Scientist: The target is a DUF3599 family protein from Bacillales, possibly just one domain of it: MITLYQDCIIIYEIGRDGYGKPIKKNEQFIKCRVKEKYQLVKDKSAKEVVSQLEIIISPDVDVKVDDKVEYEGLEYTIISLKITRNTIGEVVKKVIFV

The starting nanobody, numbered sequentially along the chain, is: EVQLQASGGGFVQPGGSLRLSCAASGATSNMLRAGWFRQAPGKEREFVSAISLSGDPQHYYADSVKGRFTISRDNSKNTVYLQMNSLRAEDTATYYCAWRSYDADPGGYDYWGQGTQVTVSS

Predicted starting complex, target first:
């Protein structure tokens, strides 16, 4: 069991106007575990990019690629997610790469 | 338009305490959260703490201040507080309060106070 003792904020966009500007944002304060390390991950276009942070979050937190994560006052775009499931298919761990 | 007034800075010895206040006036109904940043001479501004402004309060602390600082709010006064305990020399900085609206650009706070000086020295 991983202890999530750090703080992060998930920032969601929930709409865009006719010019492509976000209409509303929503925020979720969460507990997390942050590892500051560079590693290669694949983005949504299957291109290899370097992520700066590996952020472990609760399985109950719902995030997607291109959502934002704020850590230590800096905002990062989510590049990819890694989801770990148990043998009956339940999600037991989520990891954000930014 | 929102205006922010920060106050409560001063000189303290290591191990001492201070309480900062940030009062907001103007059109505050479209605000997501408030926070504190600090900047020492020659250093980049760094995040200290944030608190949500609606619903039950949610709190965010930078790792360096967790357990020593407590952020709180009084929505009836449009005021946010930072209780700073167990102060250390490295906490010396100008402290800025900032408020983020729903309309803020990504990564930013759109309203900033003038700052208040905190000096921790023996």
């Amino acid at each position: 069991m991983i202890t999530l003792y750090q703080d992060c904020i998930i920032i969601y966009e929930i709409g865009r106007d006719g010019y492509g500007k976000p209409i509303k944002k929503n925020e979720q304060f969460i507990k997390c575990r942050v590892k500051e390390k560079y590693q290669l991950v694949k983005d949504k276009s299957a291109k290899e990019v370097v992520s700066q942070l590996e952020i472990i979050i609760s399985p109950d937190v719902d995030v997607k690629v291109d959502d934002k994560v704020e850590y230590e006052g800096l905002e990062y775009t989510i590049i990819s997610l890694k989801i770990t499931r148990n043998t009956i298919g339940e999600v037991v761990k989520k990891v954000i790469f930014v | 338009e929102v205006q922010l007034q920060a106050s409560g800075g001063g000189f303290v010895q290591p191990g001492g305490s201070l309480r900062l206040s940030c009062a907001a006036s103007g059109a505050t109904s479209n605000m997501l959260r408030a926070g504190w940043f600090r900047q020492a001479p020659g250093k980049e501004r760094e995040f200290v703490s944030a608190i949500s402004l609606s619903g039950d309060p949610q709190h965010y602390y930078a790792d360096s201040v967790k357990g020593r600082f407590t952020i709180s709010r009084d929505n009836s006064k449009n005021t946010v507080y930072l209780q700073m305990n167990s102060l250390r020399a490295e906490d010396t900085a100008t402290y800025y309060c900032a408020w983020r609206s729903y309309d803020a650009d990504p990564g930013g706070y759109d309203y900033w106070g003038q700052g208040t000086q905190v000096t921790v020295s023996s």

All structures and outcomes here are computed, not measured.

If R33N/S52N/P106T/G107M were adopted, would it be worth keeping for predicted binding?

Colleague: No, predicted binding declines sharply, and no reliable complex emerges. In the parent sequence, binder R33 in CDR1 packs on target I9 and forms salt bridges with E27 and E70. Binder S52 rests on target F29, P106 only grazes the target, and G107's backbone hydrogen-bonds to target E75. Losing the arginine's charge is a plausible cause, but the mutations come together, so none can be singled out.

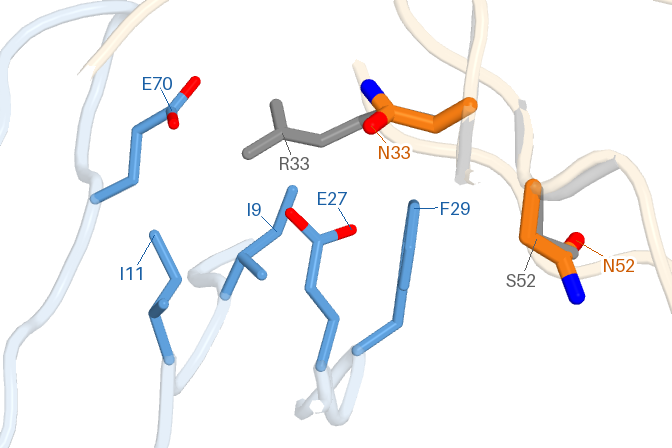
R33N and S52N laid onto the parent pose near target I9, I11, E27, F29 and E70, with old side chains gray, new ones orange and target residues blue. Throughout, dashed lines are the polar contacts of just the one model drawn; the discussion ignores those that don't recur across predictions.

Scientist: Is the R100W variant predicted to bind more strongly or more weakly?

Colleague: Far more weakly. Binder R100 in CDR3 forms salt bridges with target E27, E70 and E75, despite the positive K25 nearby. Tryptophan offers that acidic cluster no charge, and the variant has no dependable pose.

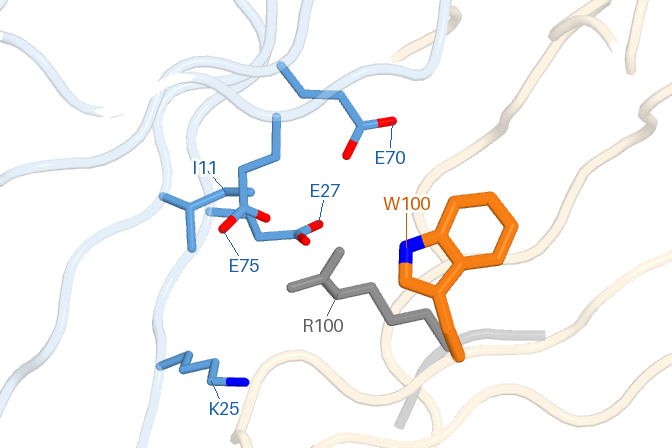
R100W laid onto the parent pose near target K25, E27, E70 and E75.

Scientist: Does R100F do anything to modelled binding?

Colleague: Yes, it weakens it greatly, and again the binder cannot be placed with confidence. A smaller aromatic ring apparently does no better at replacing arginine's salt bridges.

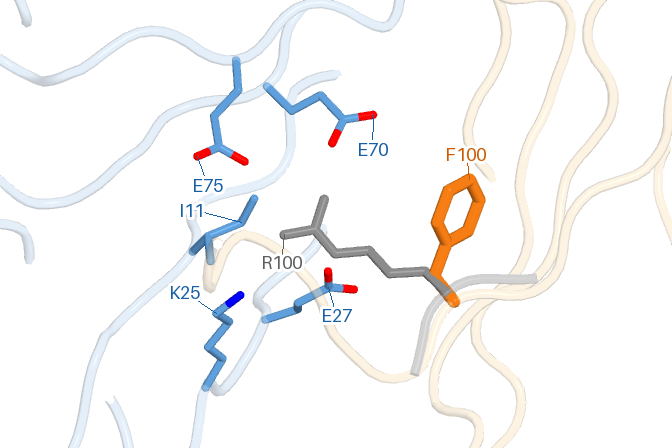
R100F laid onto the parent pose near target K25, E27, E70 and E75.

Scientist: Suppose R100A were introduced. What would happen to binding?

Colleague: It is expected to weaken drastically, with no convincing complex. Alanine is too small to crowd the site, so the shared problem is probably the missing arginine more than the bulk of its replacements.

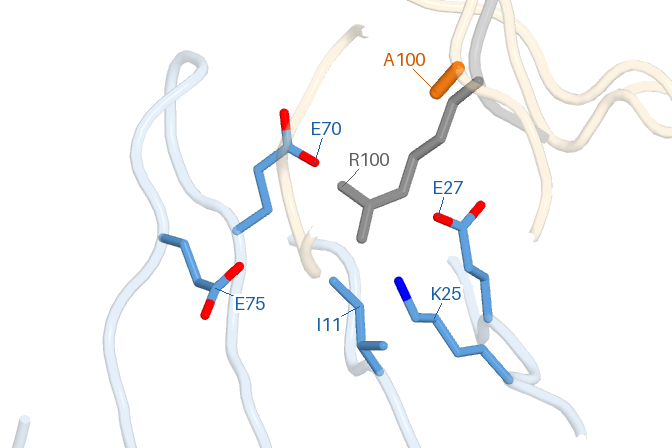
R100A near target I11, K25, E27, E70 and E75.

Scientist: Would you classify predicted binding with S52F as increased, decreased or unchanged?

Colleague: Greatly decreased. The binder's small S52 in CDR2 sits against target F29. Aromatic rings can stack well, but this variant yields no trustworthy pose, so perhaps a rigid ring cannot fit here.

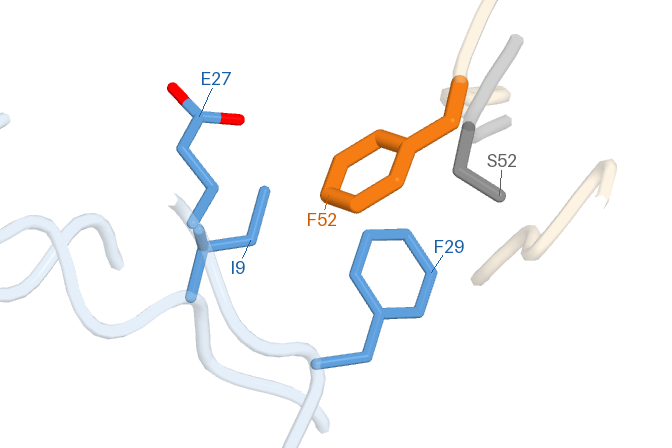
S52F near target I9, E27 and F29.

Scientist: Would L32I/S52R/D105Y/P106T be worth adopting?

Colleague: Yes, predicted binding improves, and this becomes the parent sequence. Binder I32 keeps leucine's packing on target E27 and adds N26. Binder R52 still lies against target F29, while hydrogen-bonding to N26 and the E27 backbone, so a long, flexible side chain is tolerated there. In CDR3, Y105 makes no lasting contact and T106 only brushes target K25.

Elsewhere, binder Y102 gains a backbone hydrogen bond with target K25, and framework Y60 shifts from target C8 and the D7 backbone toward E70 and G73. The credit cannot be assigned to any one mutation.

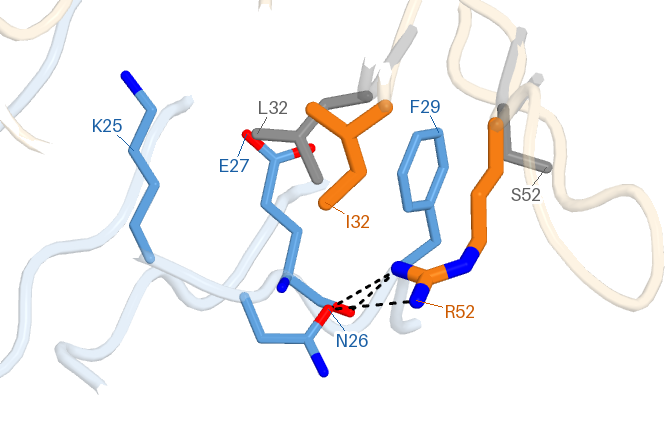
S52R and L32I near target K25, N26, E27 and F29.

Scientist: Which word fits modelled binding for Q58Y, stronger or weaker?

Colleague: Weaker, by a wide margin. Binder Q58 in CDR2 packs on target F29 and hydrogen-bonds to its backbone. Tyrosine keeps only the packing. Nearby binder Y60 also loses its packing on target E70 and its hydrogen bonds to the E72 and G73 backbone, suggesting that the mutation unsettles the neighboring framework contacts.

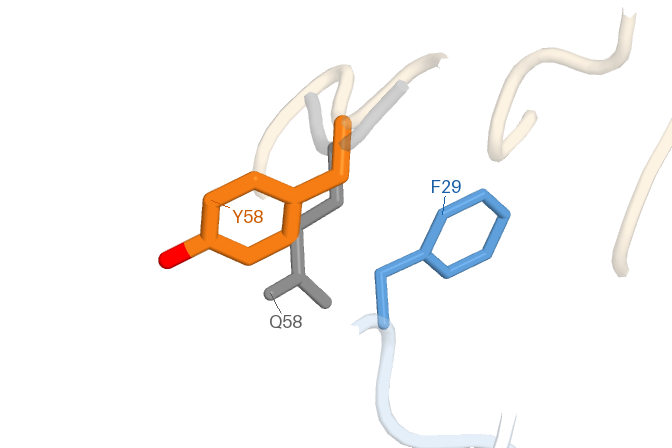
Q58Y beside target F29.

Scientist: Does R100D affect predicted binding at all?

Colleague: Yes, it weakens it severely, leaving no credible pose. Aspartate puts a negative charge where the binder's arginine paired with target E27, E70 and E75, probably turning attraction into repulsion.

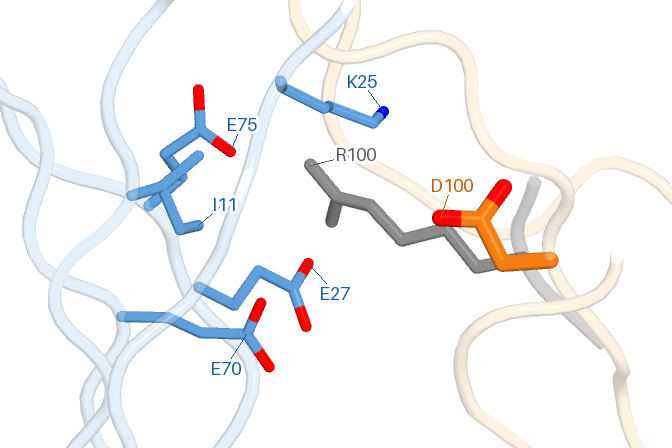
R100D laid onto the parent pose near target K25, E27, E70 and E75.

Scientist: What would happen if D103Y were introduced?

Colleague: Binding is expected to improve, and the variant becomes the parent sequence. Binder D103 in CDR3 offers a backbone hydrogen bond to target K25, whereas tyrosine packs on P22 and K24. Proline and the hydrocarbon stretch of lysine both make good surfaces for an aromatic ring, which may explain the gain. It comes even though binder R52 loses its hydrogen bonds to target N26 and E27.

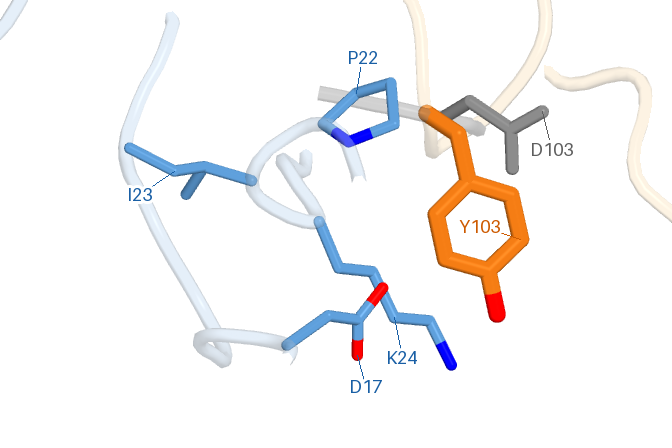
D103Y near target D17, P22, I23 and K24.

Scientist: How would you classify the computed effect of S54Y on binding?

Colleague: Strongly decreased. Binder S54 in CDR2 has no stable contact, and tyrosine reaches target N26 with a hydrogen bond. However, binder Y60 loses hydrogen bonds to target E70 and the G73 backbone, and binder D63 stops packing on target E72. The new bond seems a poor trade for those framework contacts.

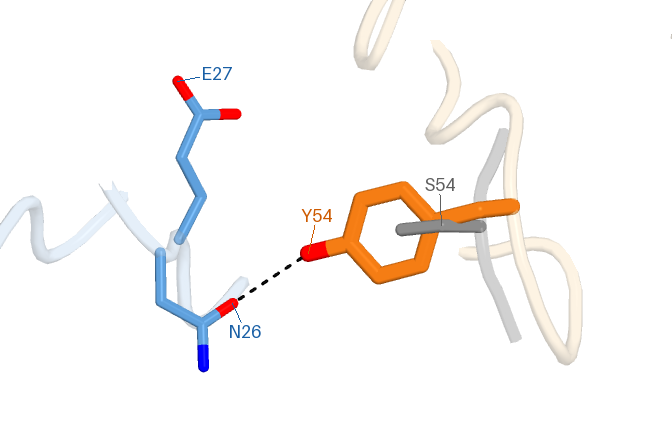
S54Y near target N26 and E27.

Scientist: If I32G were adopted, would it be worth keeping?

Colleague: No, predicted binding falls steeply, and the pose becomes uncertain. Binder I32 packs on target E27. Glycine removes that side chain and makes the backbone more flexible, which might also loosen CDR1 right beside R33.

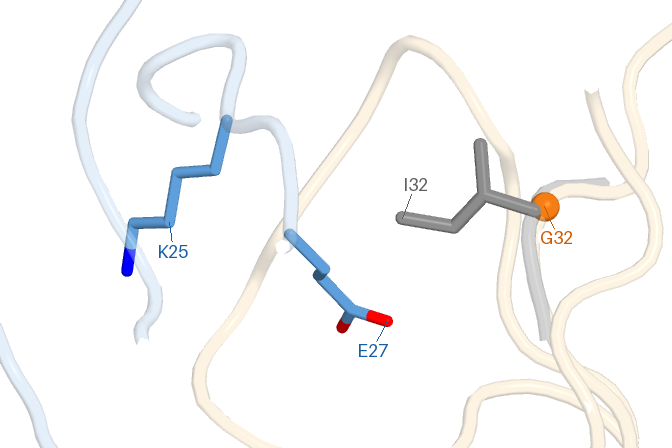
I32G laid onto the parent pose near target K25 and E27.

Scientist: Is R100G predicted to be a stronger or a weaker binder?

Colleague: Much weaker, with no reliable pose. In the current parent sequence, binder R100 retains only its salt bridge to target E27, yet it still appears essential. Aromatic, small and acidic replacements all fare badly, which points to a need for a long, positive side chain.

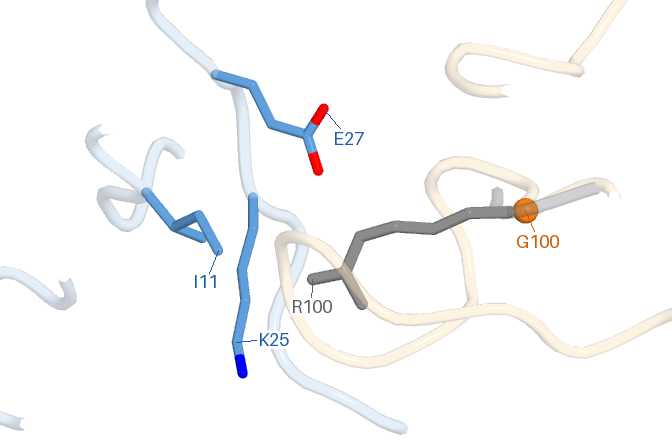
R100G laid onto the parent pose near target I11, K25 and E27.

Scientist: Does N30D do anything to predicted binding?

Colleague: Yes, it strengthens it, and this is now the parent sequence. Neither asparagine nor aspartate at this CDR1 position touches the target consistently. Binder D63 gains packing on target Q6, while binder R33 loses packing on target F29 and binder Y60 loses a hydrogen bond to the target's E70 backbone. These contacts do not explain the improvement.

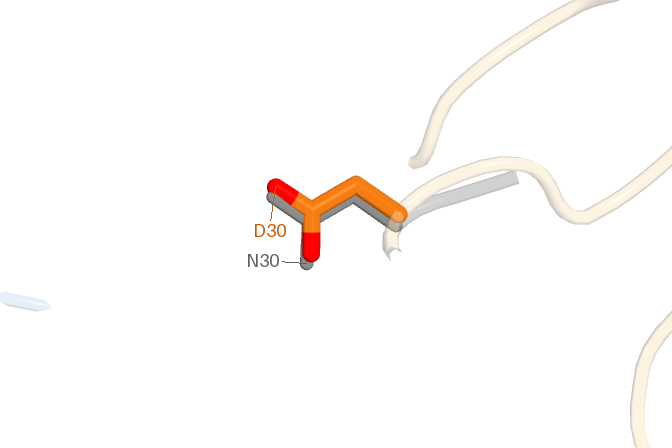
N30D, with no target residue close enough to be drawn.

Scientist: Suppose Q58S were introduced. What then?

Colleague: Binding is expected to weaken substantially. Serine still touches target F29, as glutamine does, but binder Y60 loses its packing on target E70 and its hydrogen bond to the E72 backbone. Binder Y61 also loses its backbone hydrogen bond to target D7. Since both a larger and a smaller residue disturb this region, glutamine may be the right size and shape to keep the framework seated.

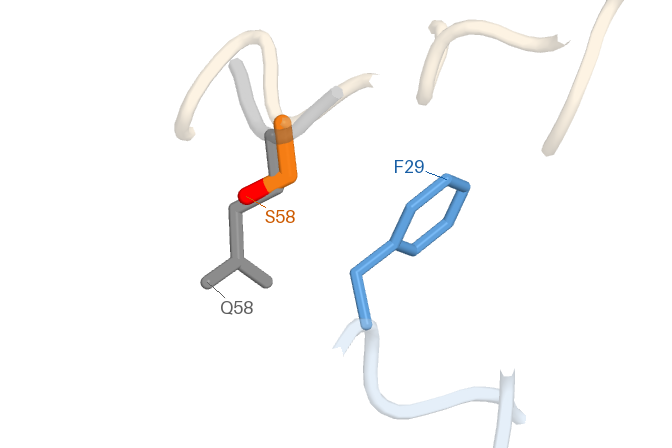
Q58S beside target F29.

Scientist: With R52P/Q58Y/Y103D/Y105T, is modelled binding increased, decreased or unchanged?

Colleague: Heavily decreased. Binder P52 and Y58 both still pack on target F29, and T105 makes no steady contact. Binder Y103, which in this parent sequence hydrogen-bonds to target D17 as well as packing on P22 and K24, gives all that up for aspartate's backbone bond to K25. Binder Y60 also loses its hold on target E70 and G73. Q58Y was unfavorable alone and Y103D reverses a gain, so both are suspects, though their shares cannot be separated.

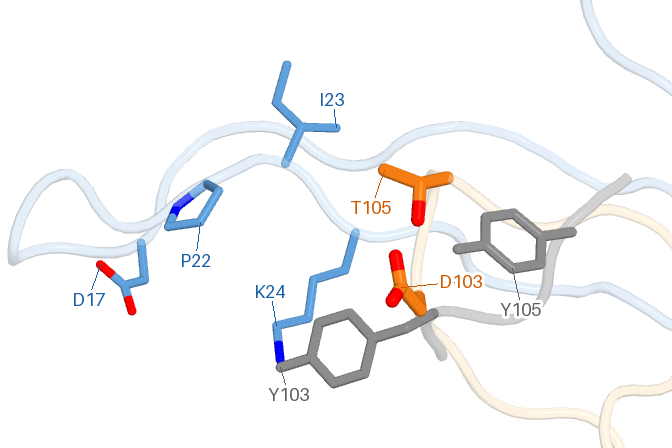
Y103D and Y105T near target D17, P22, I23 and K24.

Scientist: Would Y102W be worth keeping?

Colleague: Not especially; predicted binding barely changes, so the parent sequence stays. Binder Y102 in CDR3 packs on target K24 and shares a backbone-to-backbone hydrogen bond with K25. Tryptophan preserves both and also reaches target I14 and N26, but the extra contact brings no clear benefit.

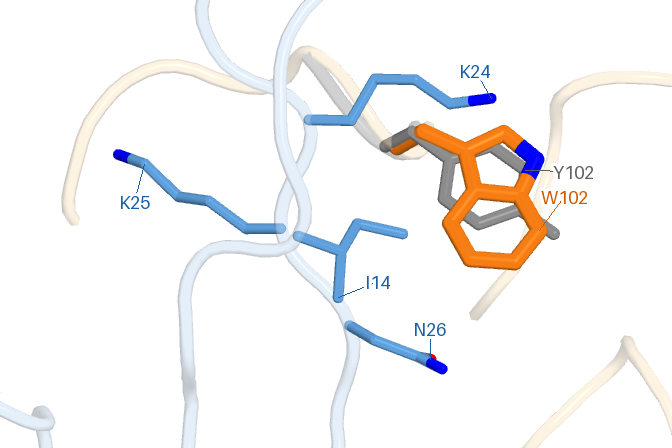
Y102W near target I14, K24, K25 and N26.

Scientist: Which design comes out best overall?

Colleague: The one carrying N30D/L32I/S52R/D103Y/D105Y/P106T. It is predicted to bind far better than the start, with a confidently modelled interface: EVQLQASGGGFVQPGGSLRLSCAASGATSDMIRAGWFRQAPGKEREFVSAIRLSGDPQHYYADSVKGRFTISRDNSKNTVYLQMNSLRAEDTATYYCAWRSYYAYTGGYDYWGQGTQVTVSS

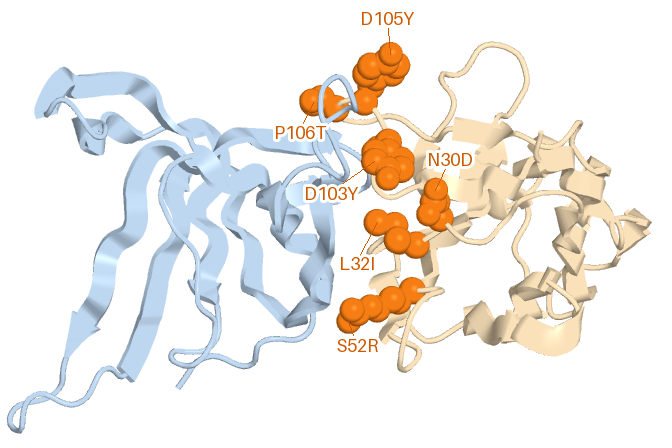
The whole final complex, with the target pale blue, the binder pale orange and side chains that differ from the start as orange spheres.

Scientist: So what does this target want from a binder?

Colleague: The predictions favor positive charge against its acidic patch, with binder R100 pairing with target E27 and binder R33 with E27 and E70. Beside them, they favor an aliphatic side chain at binder position 32. Against target F29, they favor glutamine at binder position 58 and accept serine or arginine at 52.

In CDR3, they favor tyrosine at 103, reaching target D17, P22 and K24, and either tyrosine or tryptophan at 102. Backbone hydrogen bonds from this loop to target K25 and E75 add to the interface. Aspartate at binder position 30 is also favored, for unclear reasons.

The binder's framework carries much of the rest. F47 packs on target E72 and G73, while Y60 lies across D7, I9, F29 and E70 and hydrogen-bonds to E70, E72 and G73. Binder Y61, D63 and K66 add polar contacts around target Y5 to D7, with D63 also reaching Y71 and E72.

The predictions argue against neutral or acidic residues at binder position 100, glycine at 32, phenylalanine at 52, tyrosine at 54, and tyrosine or serine at 58. Above all, they disfavor adding a local contact at the expense of the salt bridges or Y60's grip on the target.